Researcher: The target is a bacterial cupin type-2 domain-containing protein.

Target sequence: MPKLDLTEIPWRGGSAYPGKLAEAVAGRSSQRLGDAGGLTQYGVNLVRLEPGGLSSLRHYHMEQDEFLIVVSGSCTLIDDDGAHEMQPGDCASFPAGDANGHHLKNNTEAPATFLVVGTRTETETAYYSDLDMMVTDDADGFSFTRKDGSPLTADQIGDD

Starting minibinder: NNYEEDVKELKKELEELMEEFLTSPKFSPYREIVKEVMEAVDNGRFKPEEERKLRQRFREKSGDDPEAQEFMKRLFRAARALYNLEKEQFF

This is the structural model for those sequences.
Amino acid sequence: MPKLDLTEIPWRGGSAYPGKLAEAVAGRSSQRLGDAGGLTQYGVNLVRLEPGGLSSLRHYHMEQDEFLIVVSGSCTLIDDDGAHEMQPGDCASFPAGDANGHHLKNNTEAPATFLVVGTRTETETAYYSDLDMMVTDDADGFSFTRKDGSPLTADQIGDD
Amino acid sequence: NNYEEDVKELKKELEELMEEFLTSPKFSPYREIVKEVMEAVDNGRFKPEEERKLRQRFREKSGDDPEAQEFMKRLFRAARALYNLEKEQFF
């Protein structure tokens, strides 16, 4: 049935960010709507940010487009040009290859939600704007490294 | 962090599907395709084009058999969920 029943789609939190970096997004969860609907060519995710929550570490993609629309609550889009307040119905787009690092933060005392669409590609590189980290996704899987390709250090990921 | 729990849950779902598969002779024609799905997930190659090709090969063998189609839906849903859980943490 093409109509999705969102009450049957789990909210998933947590992160694959290495070590202590995963704590940065503890206030984020999402329903993976596109996967529930059998879509394969792009991800469609309903993201929820609790008060104080971050959508991601600030970053940009080399091969994947991103688009989002705020559904409920209010949050702040932070990019290279600063902070931009977002209300329900406001949209943002981030073309692949545009080096404008971005993420959303919920600076309010109520939950906020936004719908995000991201394309899926055979390969990808994303750069994190506020730390020496990048992620690559290729035939060997994906991995986090420093921007020169060397391994992340224990200090960067914490916890020894 | 629920991520590691979600990974374990999705892997367990795939393992349960594999066990159901191994105990049923009616699904033996799909054995090679199922192995390729699992390898594609593990090796980072379960991308949209590869998933579509594997699904098409499954459908070519299953035709309109409703039990095989239901198994295909469960297998590819679990594989897709596991594969993309790691990758869509970047929004």
């Amino acid at each position: 049935m093409p109509k999705l029943d969102l009450t049957e789609i789990p909210w998933r939190g947590g992160s694959a960010y290495p070590g202590k970096l995963a704590e940065a997004v503890a206030g984020r969860s999402s329903q993976r709507l596109g996967d529930a609907g059998g879509l394969t060519q792009y991800g469609v995710n309903l993201v929820r940010l609790e008060p104080g929550g971050l959508s991601s570490l600030r970053h940009y993609h080399m091969e994947q487009d991103e688009f989002l629309i705020v559904v409920s609550g209010s949050c702040t889009l932070i990019d290279d040009d600063g902070a931009h307040e977002m209300q329900p119905g406001d949209c943002a787009s981030f073309p692949a290859g545009d080096a404008n690092g971005h993420h959303l933060k919920n600076n309010t005392e109520a939950p906020a939600t936004f719908l995000v669409v991201g394309t899926r590609t055979e390969t990808e590189t994303a750069y994190y704007s506020d730390l020496d980290m990048m992620v690559t996704d290729d035939a060997d899987g994906f991995s986090f490294t420093r921007k020169d390709g060397s391994p992340l250090t224990a200090d960067q990921i914490g916890d020894d | 962090n629920n991520y590691e729990e979600d990974v374990k849950e999705l892997k367990k779902e795939l393992e349960e599907l594999m066990e159901e598969f191994l105990t049923s002779p009616k699904f033996s024609p799909y054995r090679e395709i199922v192995k390729e799905v699992m390898e594609a997930v593990d090796n980072g190659r379960f991308k949209p084009e590869e998933e579509r090709k594997l699904r098409q090969r499954f459908r070519e063998k299953s035709g309109d058999d409703p039990e095989a189609q239901e198994f295909m839906k469960r297998l590819f849903r679990a594989a897709r969920a596991l594969y993309n859980l790691e990758k869509e943490q970047f929004f």

Modeller: All structures and outcomes here are computed predictions, with no experimental test behind them.

Researcher: The first step is p.Arg80Leu, in binder helix 4, where the arginine rests against target Asp35. What happens?

Modeller: The variant underperforms in silico against the starting design, which is the reference until something beats it. No reliable bound arrangement emerges. Leucine probably suits the acidic neighbour less well than a positive side chain does.

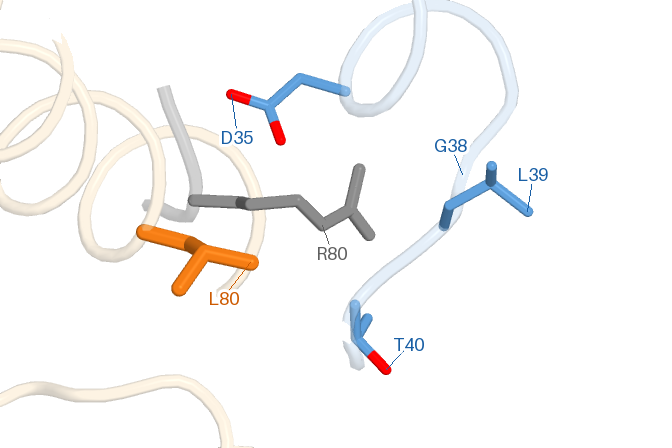
The binder's p.Arg80Leu, with the old side chain gray, the new one orange, and target Asp35, Gly38, Leu39 and Thr40 blue. Only one of the repeated predictions is pictured each time, with dashes for its possible hydrogen bonds; some don't hold up in repeat predictions, and the text doesn't count them.

Researcher: And p.Lys47Tyr? This binder loop lysine lies against target Glu122, hydrogen-bonds to its backbone and forms a salt bridge with target Asp137.

Modeller: Predicted binding is reduced, and the binder's placement becomes uncertain. Tyrosine can donate a hydrogen bond, but it lacks the positive charge that this acidic patch seems to favor.

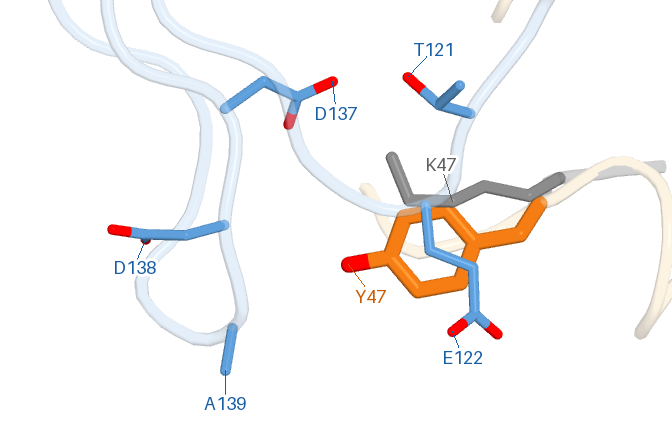
The p.Lys47Tyr substitution near target Glu122, Asp137 and Asp138.

Researcher: What about p.Asn1Arg/p.Gly44Met? Binder Asn1 hydrogen-bonds to the backbone of target Ser15, while binder Gly44 has no lasting partner on the target.

Modeller: The pair underperforms in silico and gives no trustworthy complex. Arginine might disturb the terminal hydrogen bond, or methionine might restrict a loop that needs glycine's flexibility. Their effects cannot be separated.

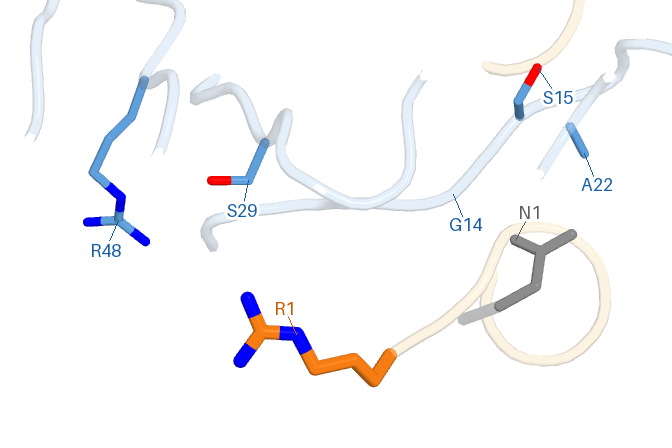
The p.Asn1Arg substitution, with the variant laid onto the earlier pose, near target Gly14, Ser15 and Ala22.

Researcher: Next is p.Asn84Asp/p.Glu86Gln. Binder Asn84 touches target Arg120 and hydrogen-bonds through its backbone to target Arg32; binder Glu86 leans on target Phe142.

Modeller: Predicted binding is reduced, with the new contacts unresolved. Both substitutions roughly preserve shape, so moving a negative charge along helix 4 may be the problem, though neither can be blamed individually.

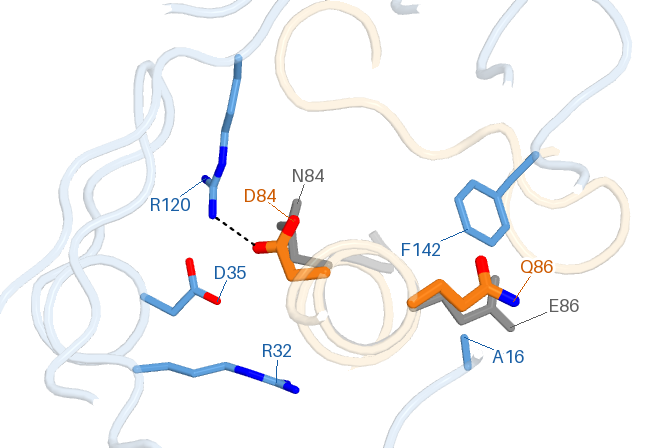
The p.Asn84Asp/p.Glu86Gln pair with target Arg32, Asp35, Arg120 and Phe142.

Researcher: Binder Glu51, in helix 3, only grazes target Thr40. How does p.Glu51Leu fare?

Modeller: It underperforms in silico, and the binder cannot be placed with confidence. So faint a contact does not explain the loss.

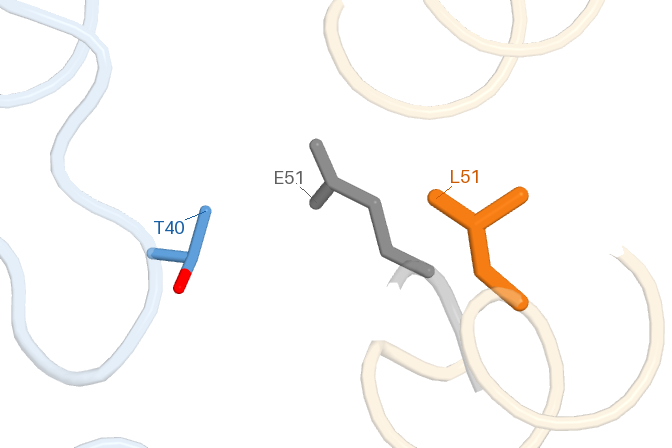
The p.Glu51Leu substitution beside target Thr40.

Researcher: Then p.Phe90Arg/p.Phe91Asn, in the binder's tail. Phe90 sits against target Tyr17, Phe142 and Phe144, with its backbone hydrogen-bonded to target His59. Binder Phe91 meets target Glu66 and Val116.

Modeller: Together they reduce predicted binding and leave no dependable pose. Charged and polar side chains are probably poor replacements for rings on this largely aromatic and hydrophobic surface.

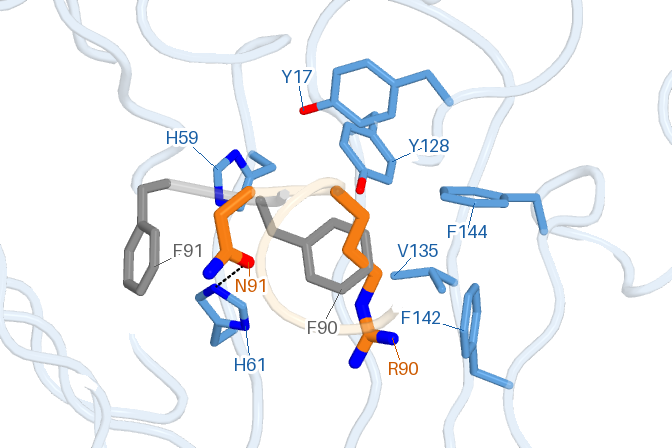
The p.Phe90Arg/p.Phe91Asn pair among target Tyr17, His59, Phe142 and Phe144.

Researcher: What does p.Glu88Leu do? Binder Glu88 forms salt bridges with target Arg32 and Arg120, but also sits near the like-charged target Asp35.

Modeller: Leucine underperforms in silico, and its contacts are uncertain. Losing the salt bridges plausibly costs more than relieving the repulsion gains.

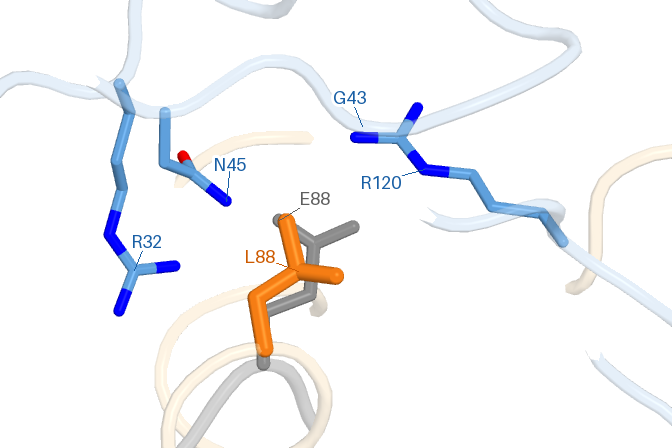
The p.Glu88Leu substitution with target Arg32, Asn45 and Arg120.

Researcher: And p.Arg45Phe, at a binder loop position with no consistent target contact?

Modeller: Predicted binding is reduced, and no clear binding mode appears. The contacts offer no explanation, although an effect on the loop itself is possible.

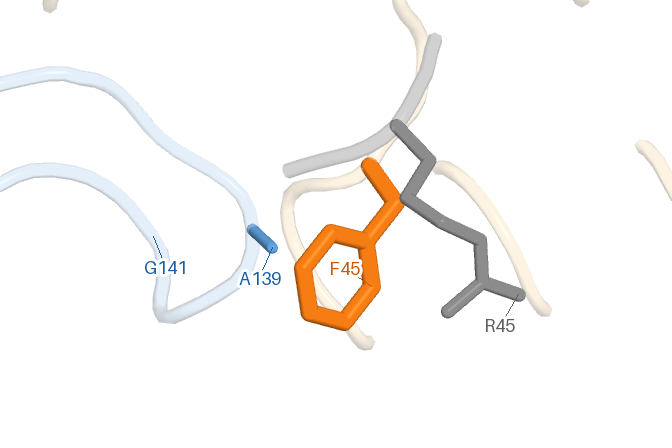
The p.Arg45Phe substitution with target Ala139 and Gly141.

Researcher: The next step is p.Lys47Gly/p.Phe90Gln. Binder Lys47 engages target Glu122 and Asp137, and binder Phe90 lies among the target's aromatic rings.

Modeller: This variant underperforms in silico, without a credible pose. It removes both a positive charge and a ring, and either loss could matter.

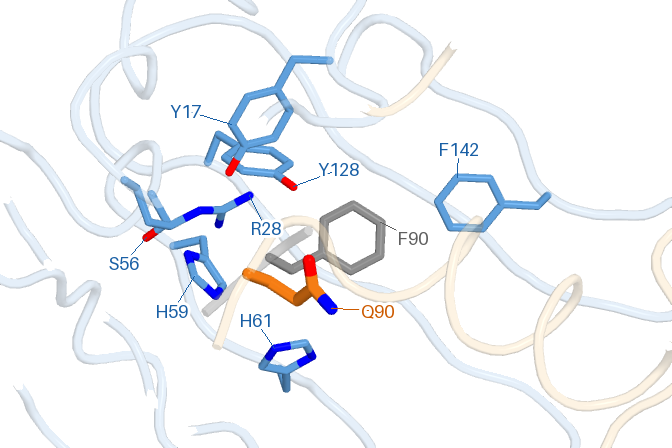
The p.Phe90Gln substitution among target Tyr17, His59, His61, Tyr128 and Phe142.

Researcher: How about p.Arg52Tyr? That arginine, in binder helix 3, just brushes target Thr40 and Gln41.

Modeller: The result is reduced predicted binding and an uncertain placement, which those marginal contacts do not account for. The starting design is still the reference.

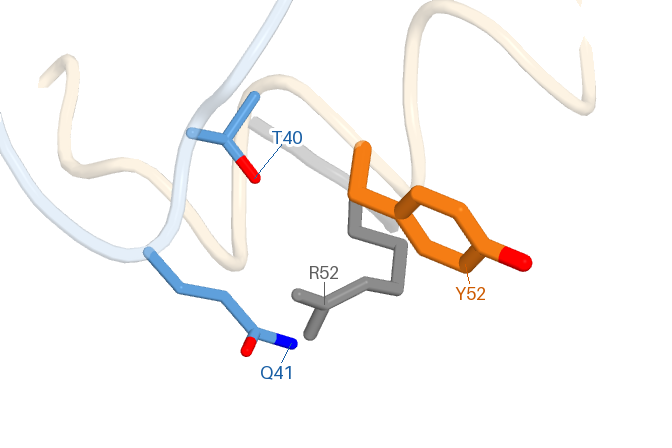
The p.Arg52Tyr substitution beside target Thr40 and Gln41.

Researcher: Now p.Lys87Arg. Binder Lys87, in helix 4, lies against target Asp137 and Phe142 and forms a salt bridge with the aspartate.

Modeller: Arginine outperforms lysine in silico, and this variant becomes the reference. It keeps the same partners, while the backbones of binder Leu85 and Glu88 gain hydrogen bonds to target Arg32. Binder Glu49 also loses its unfavorable closeness to target Glu122. The broad, flat guanidinium group may fit the carboxylate and neighbouring ring better, helping to seat the end of the helix.

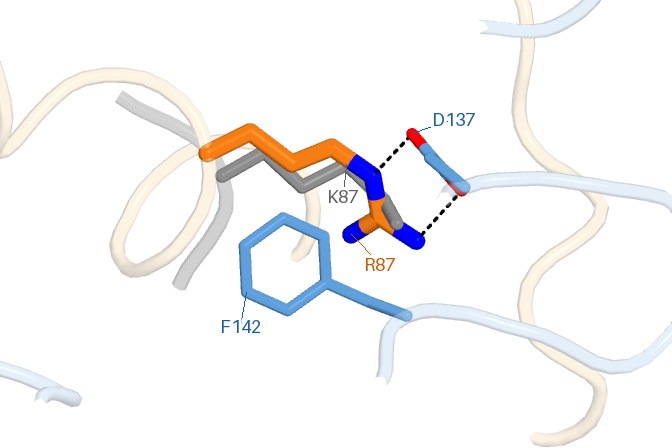
The p.Lys87Arg substitution with target Asp137 and Phe142.

Researcher: What follows from p.Gln89Pro? In the reference, binder Gln89 touches target Ser15, hydrogen-bonds to the backbone of target Ala16, and uses its own backbone to bond with target Arg28.

Modeller: Predicted binding is improved, so proline joins Arg87 in the reference. It nestles against target Arg28, Ser30, Asn45 and Val47. Binder Phe90 exchanges target Tyr17 and Phe142 for Glu66, and binder Tyr3 leaves target Gly14. Proline restricts the backbone, which may make the tail less costly to order on binding.

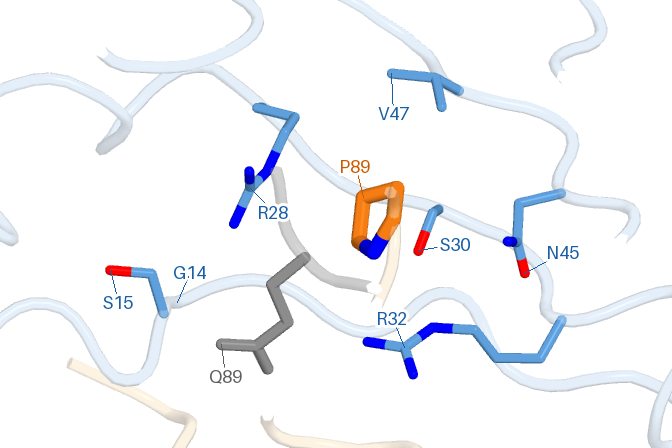
The p.Gln89Pro substitution among target Ser15, Arg28, Ser30, Asn45 and Val47.

Researcher: And p.Glu88Thr? Binder Glu88, still near target Asp35, now has a salt bridge to target Arg120, a hydrogen bond to target Asn45 and a backbone hydrogen bond to target Arg32.

Modeller: It underperforms by a wide margin in silico and is dropped. Threonine merely skims target Arg32. Binder Asn84 gains a hydrogen bond to target Asp35, but binder Asn1 and Leu85 lose theirs to target Ser15 and Arg32. Since leucine also lost out here, the position probably needs glutamate's reach and negative charge.

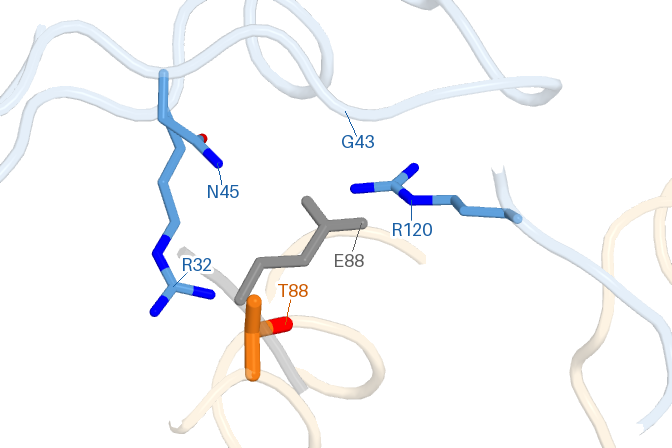
The p.Glu88Thr substitution with target Arg32, Asn45 and Arg120.

Researcher: Next comes p.Asp6Asn/p.Ala81Thr. Binder Asp6, in helix 1, forms a salt bridge with target Arg12, and binder Ala81 scarcely reaches target Asp35.

Modeller: Predicted binding is greatly improved, and both substitutions enter the reference. Binder Asn6 stays against target Arg12 and hydrogen-bonds to it and to the backbone of target Gly13. Binder Thr81 lightly touches target Arg12, Arg32 and Asp35.

The pose also shifts. Binder Arg77 meets target Ala36, binder Asn84 meets target Arg120, and binder Glu88 gains a salt bridge to target Arg32. In exchange, the backbone bonds from binder Leu85 and Glu88 to that arginine disappear, as does Glu88's bond to target Asn45. An amide can both donate and accept hydrogen bonds, which may suit the target loop around Gly13, but either substitution could drive the gain.

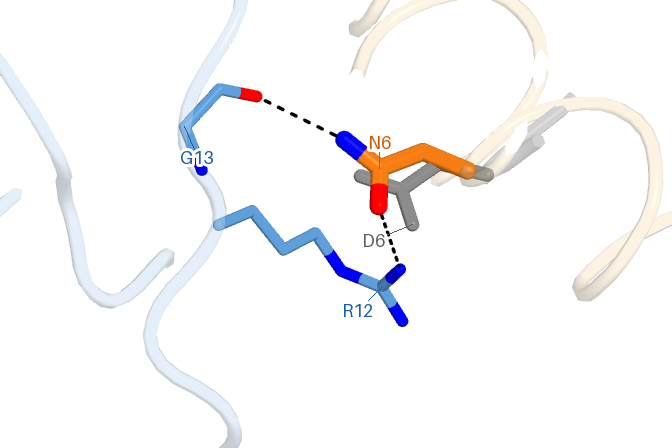
The p.Asp6Asn substitution beside target Arg12 and Gly13.

Researcher: What of p.Tyr3Leu/p.Glu86Lys? Binder Tyr3 covers target Ser15 and Ala16, and binder Glu86 rests on target Phe142.

Modeller: The pair underperforms in silico, so the reference stands. Both new residues keep those partners, and leucine adds target Gly14. Binder Pro89, however, moves from target Ser15, Ala16 and Tyr17, where it sits in the reference, toward target Arg28 and Val47. That displacement or the charge reversal may contribute.

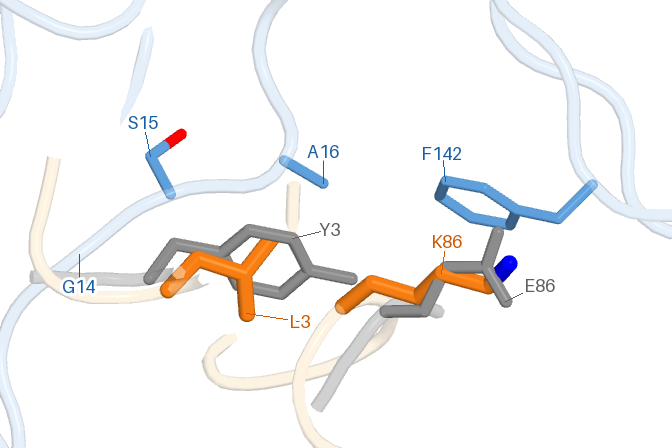
The p.Tyr3Leu/p.Glu86Lys pair with target Gly14, Ser15, Ala16 and Phe142.

Researcher: And p.Lys47Ser? Binder Lys47 still touches target Glu122 and pairs with target Asp137.

Modeller: Predicted binding is sharply reduced. Serine hydrogen-bonds to target Glu122, but the salt bridge is gone. Farther away, binder Asn6 and Arg80 lose hydrogen bonds to target Arg12 and Asp35, and Arg80 comes near the like-charged target Arg120. Along with the tyrosine and glycine variants, this suggests that the site needs a long, positive side chain.

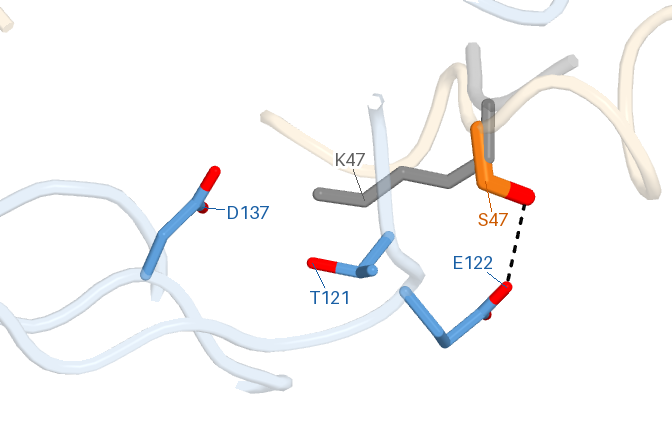
The p.Lys47Ser substitution near target Thr121, Glu122 and Asp137.

Researcher: How does p.Glu51Ala/p.Phe91Val do? Binder Glu51 now rests on target Thr40. Binder Phe91 lies against target Asn45 and Val116, with its backbone hydrogen-bonded to target Ser30.

Modeller: In silico, it underperforms heavily. Alanine has no stable target contact. Valine sits differently, touching target Glu66, Phe114 and Val116 and bonding through its backbone to target Ser55 and Ser56. Binder Pro89 loses target Ser15 and Ala16, and binder Pro48 loses target Gln41. The smaller side chain may let the tail slip, though the alanine could also be responsible.

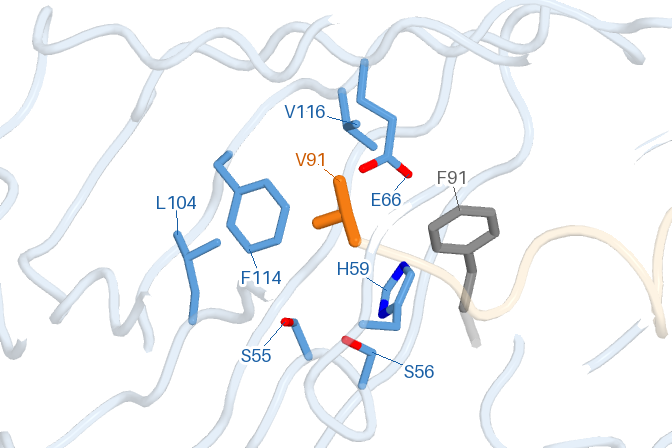
The p.Phe91Val substitution, with the old binder laid onto the new pose, among target Ser55, Ser56, Glu66, Phe114 and Val116.

Researcher: What about p.Glu86Tyr/p.Arg87Lys? Both binder residues touch target Phe142, and Arg87 also forms a salt bridge with target Asp137.

Modeller: Predicted binding is greatly reduced. Tyrosine contacts both target residues and hydrogen-bonds to Asp137, while lysine hardly reaches target Arg120 and Asp137. Binder Asn6 and Pro89 lose hydrogen bonds to target Arg12 and Ser15. Lysine made the salt bridge in the starting design, so tyrosine may be competing for the aspartate, on top of the loss of arginine's earlier advantage.

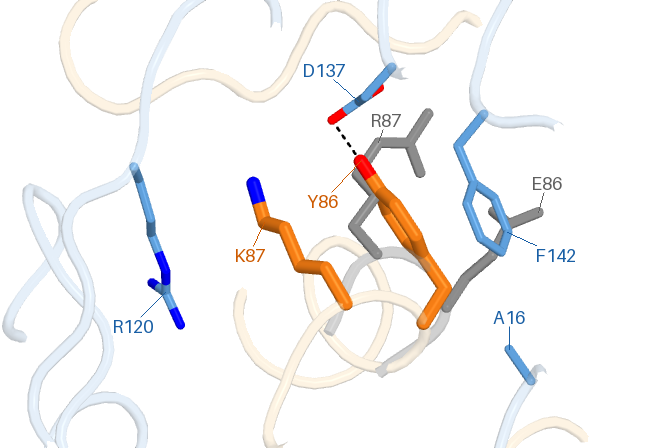
The p.Glu86Tyr/p.Arg87Lys pair with target Ala16, Arg120, Asp137 and Phe142.

Researcher: Which design comes out best overall?

Modeller: The one carrying p.Asp6Asn/p.Ala81Thr/p.Lys87Arg/p.Gln89Pro. It far outperforms the start in silico, and its interface is predicted with confidence.

Final sequence: NNYEENVKELKKELEELMEEFLTSPKFSPYREIVKEVMEAVDNGRFKPEEERKLRQRFREKSGDDPEAQEFMKRLFRAARTLYNLEREPFF

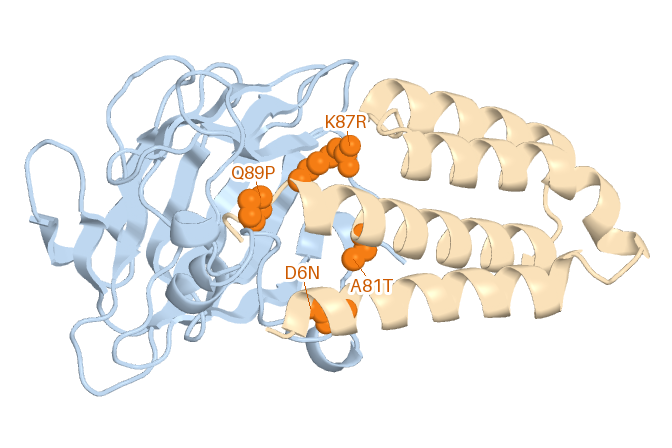
The whole final complex, with the target pale blue, the binder pale orange and the side chains that differ from the start as orange spheres.

Researcher: So what does this target want from a binder?

Modeller: The predictions favor long side chains of complementary charge. Binder Lys47 and Arg87 pair with target Asp137, binder Arg80 lies by target Asp35, and binder Glu88 bridges target Arg32 and Arg120.

In the binder's tail, they favor a rigid Pro89 followed by aromatic rings, with Phe90 against target His59, His61 and Tyr128, and Phe91 against target Asn45 and Val116. The case for those rings rests on paired substitutions. Likewise, a neutral amide at binder position 6, facing target Arg12 and Gly13, has support only in combination with Thr81.

They disfavor neutralizing binder positions 47, 80 or 88, and probably shrinking the tail's rings or making them polar. Even binder positions 45, 51 and 52, with little initial target contact, fare worse when hydrophobic or aromatic residues replace their charges. A new hydrogen bond, as with Ser47, need not make up for a lost salt bridge.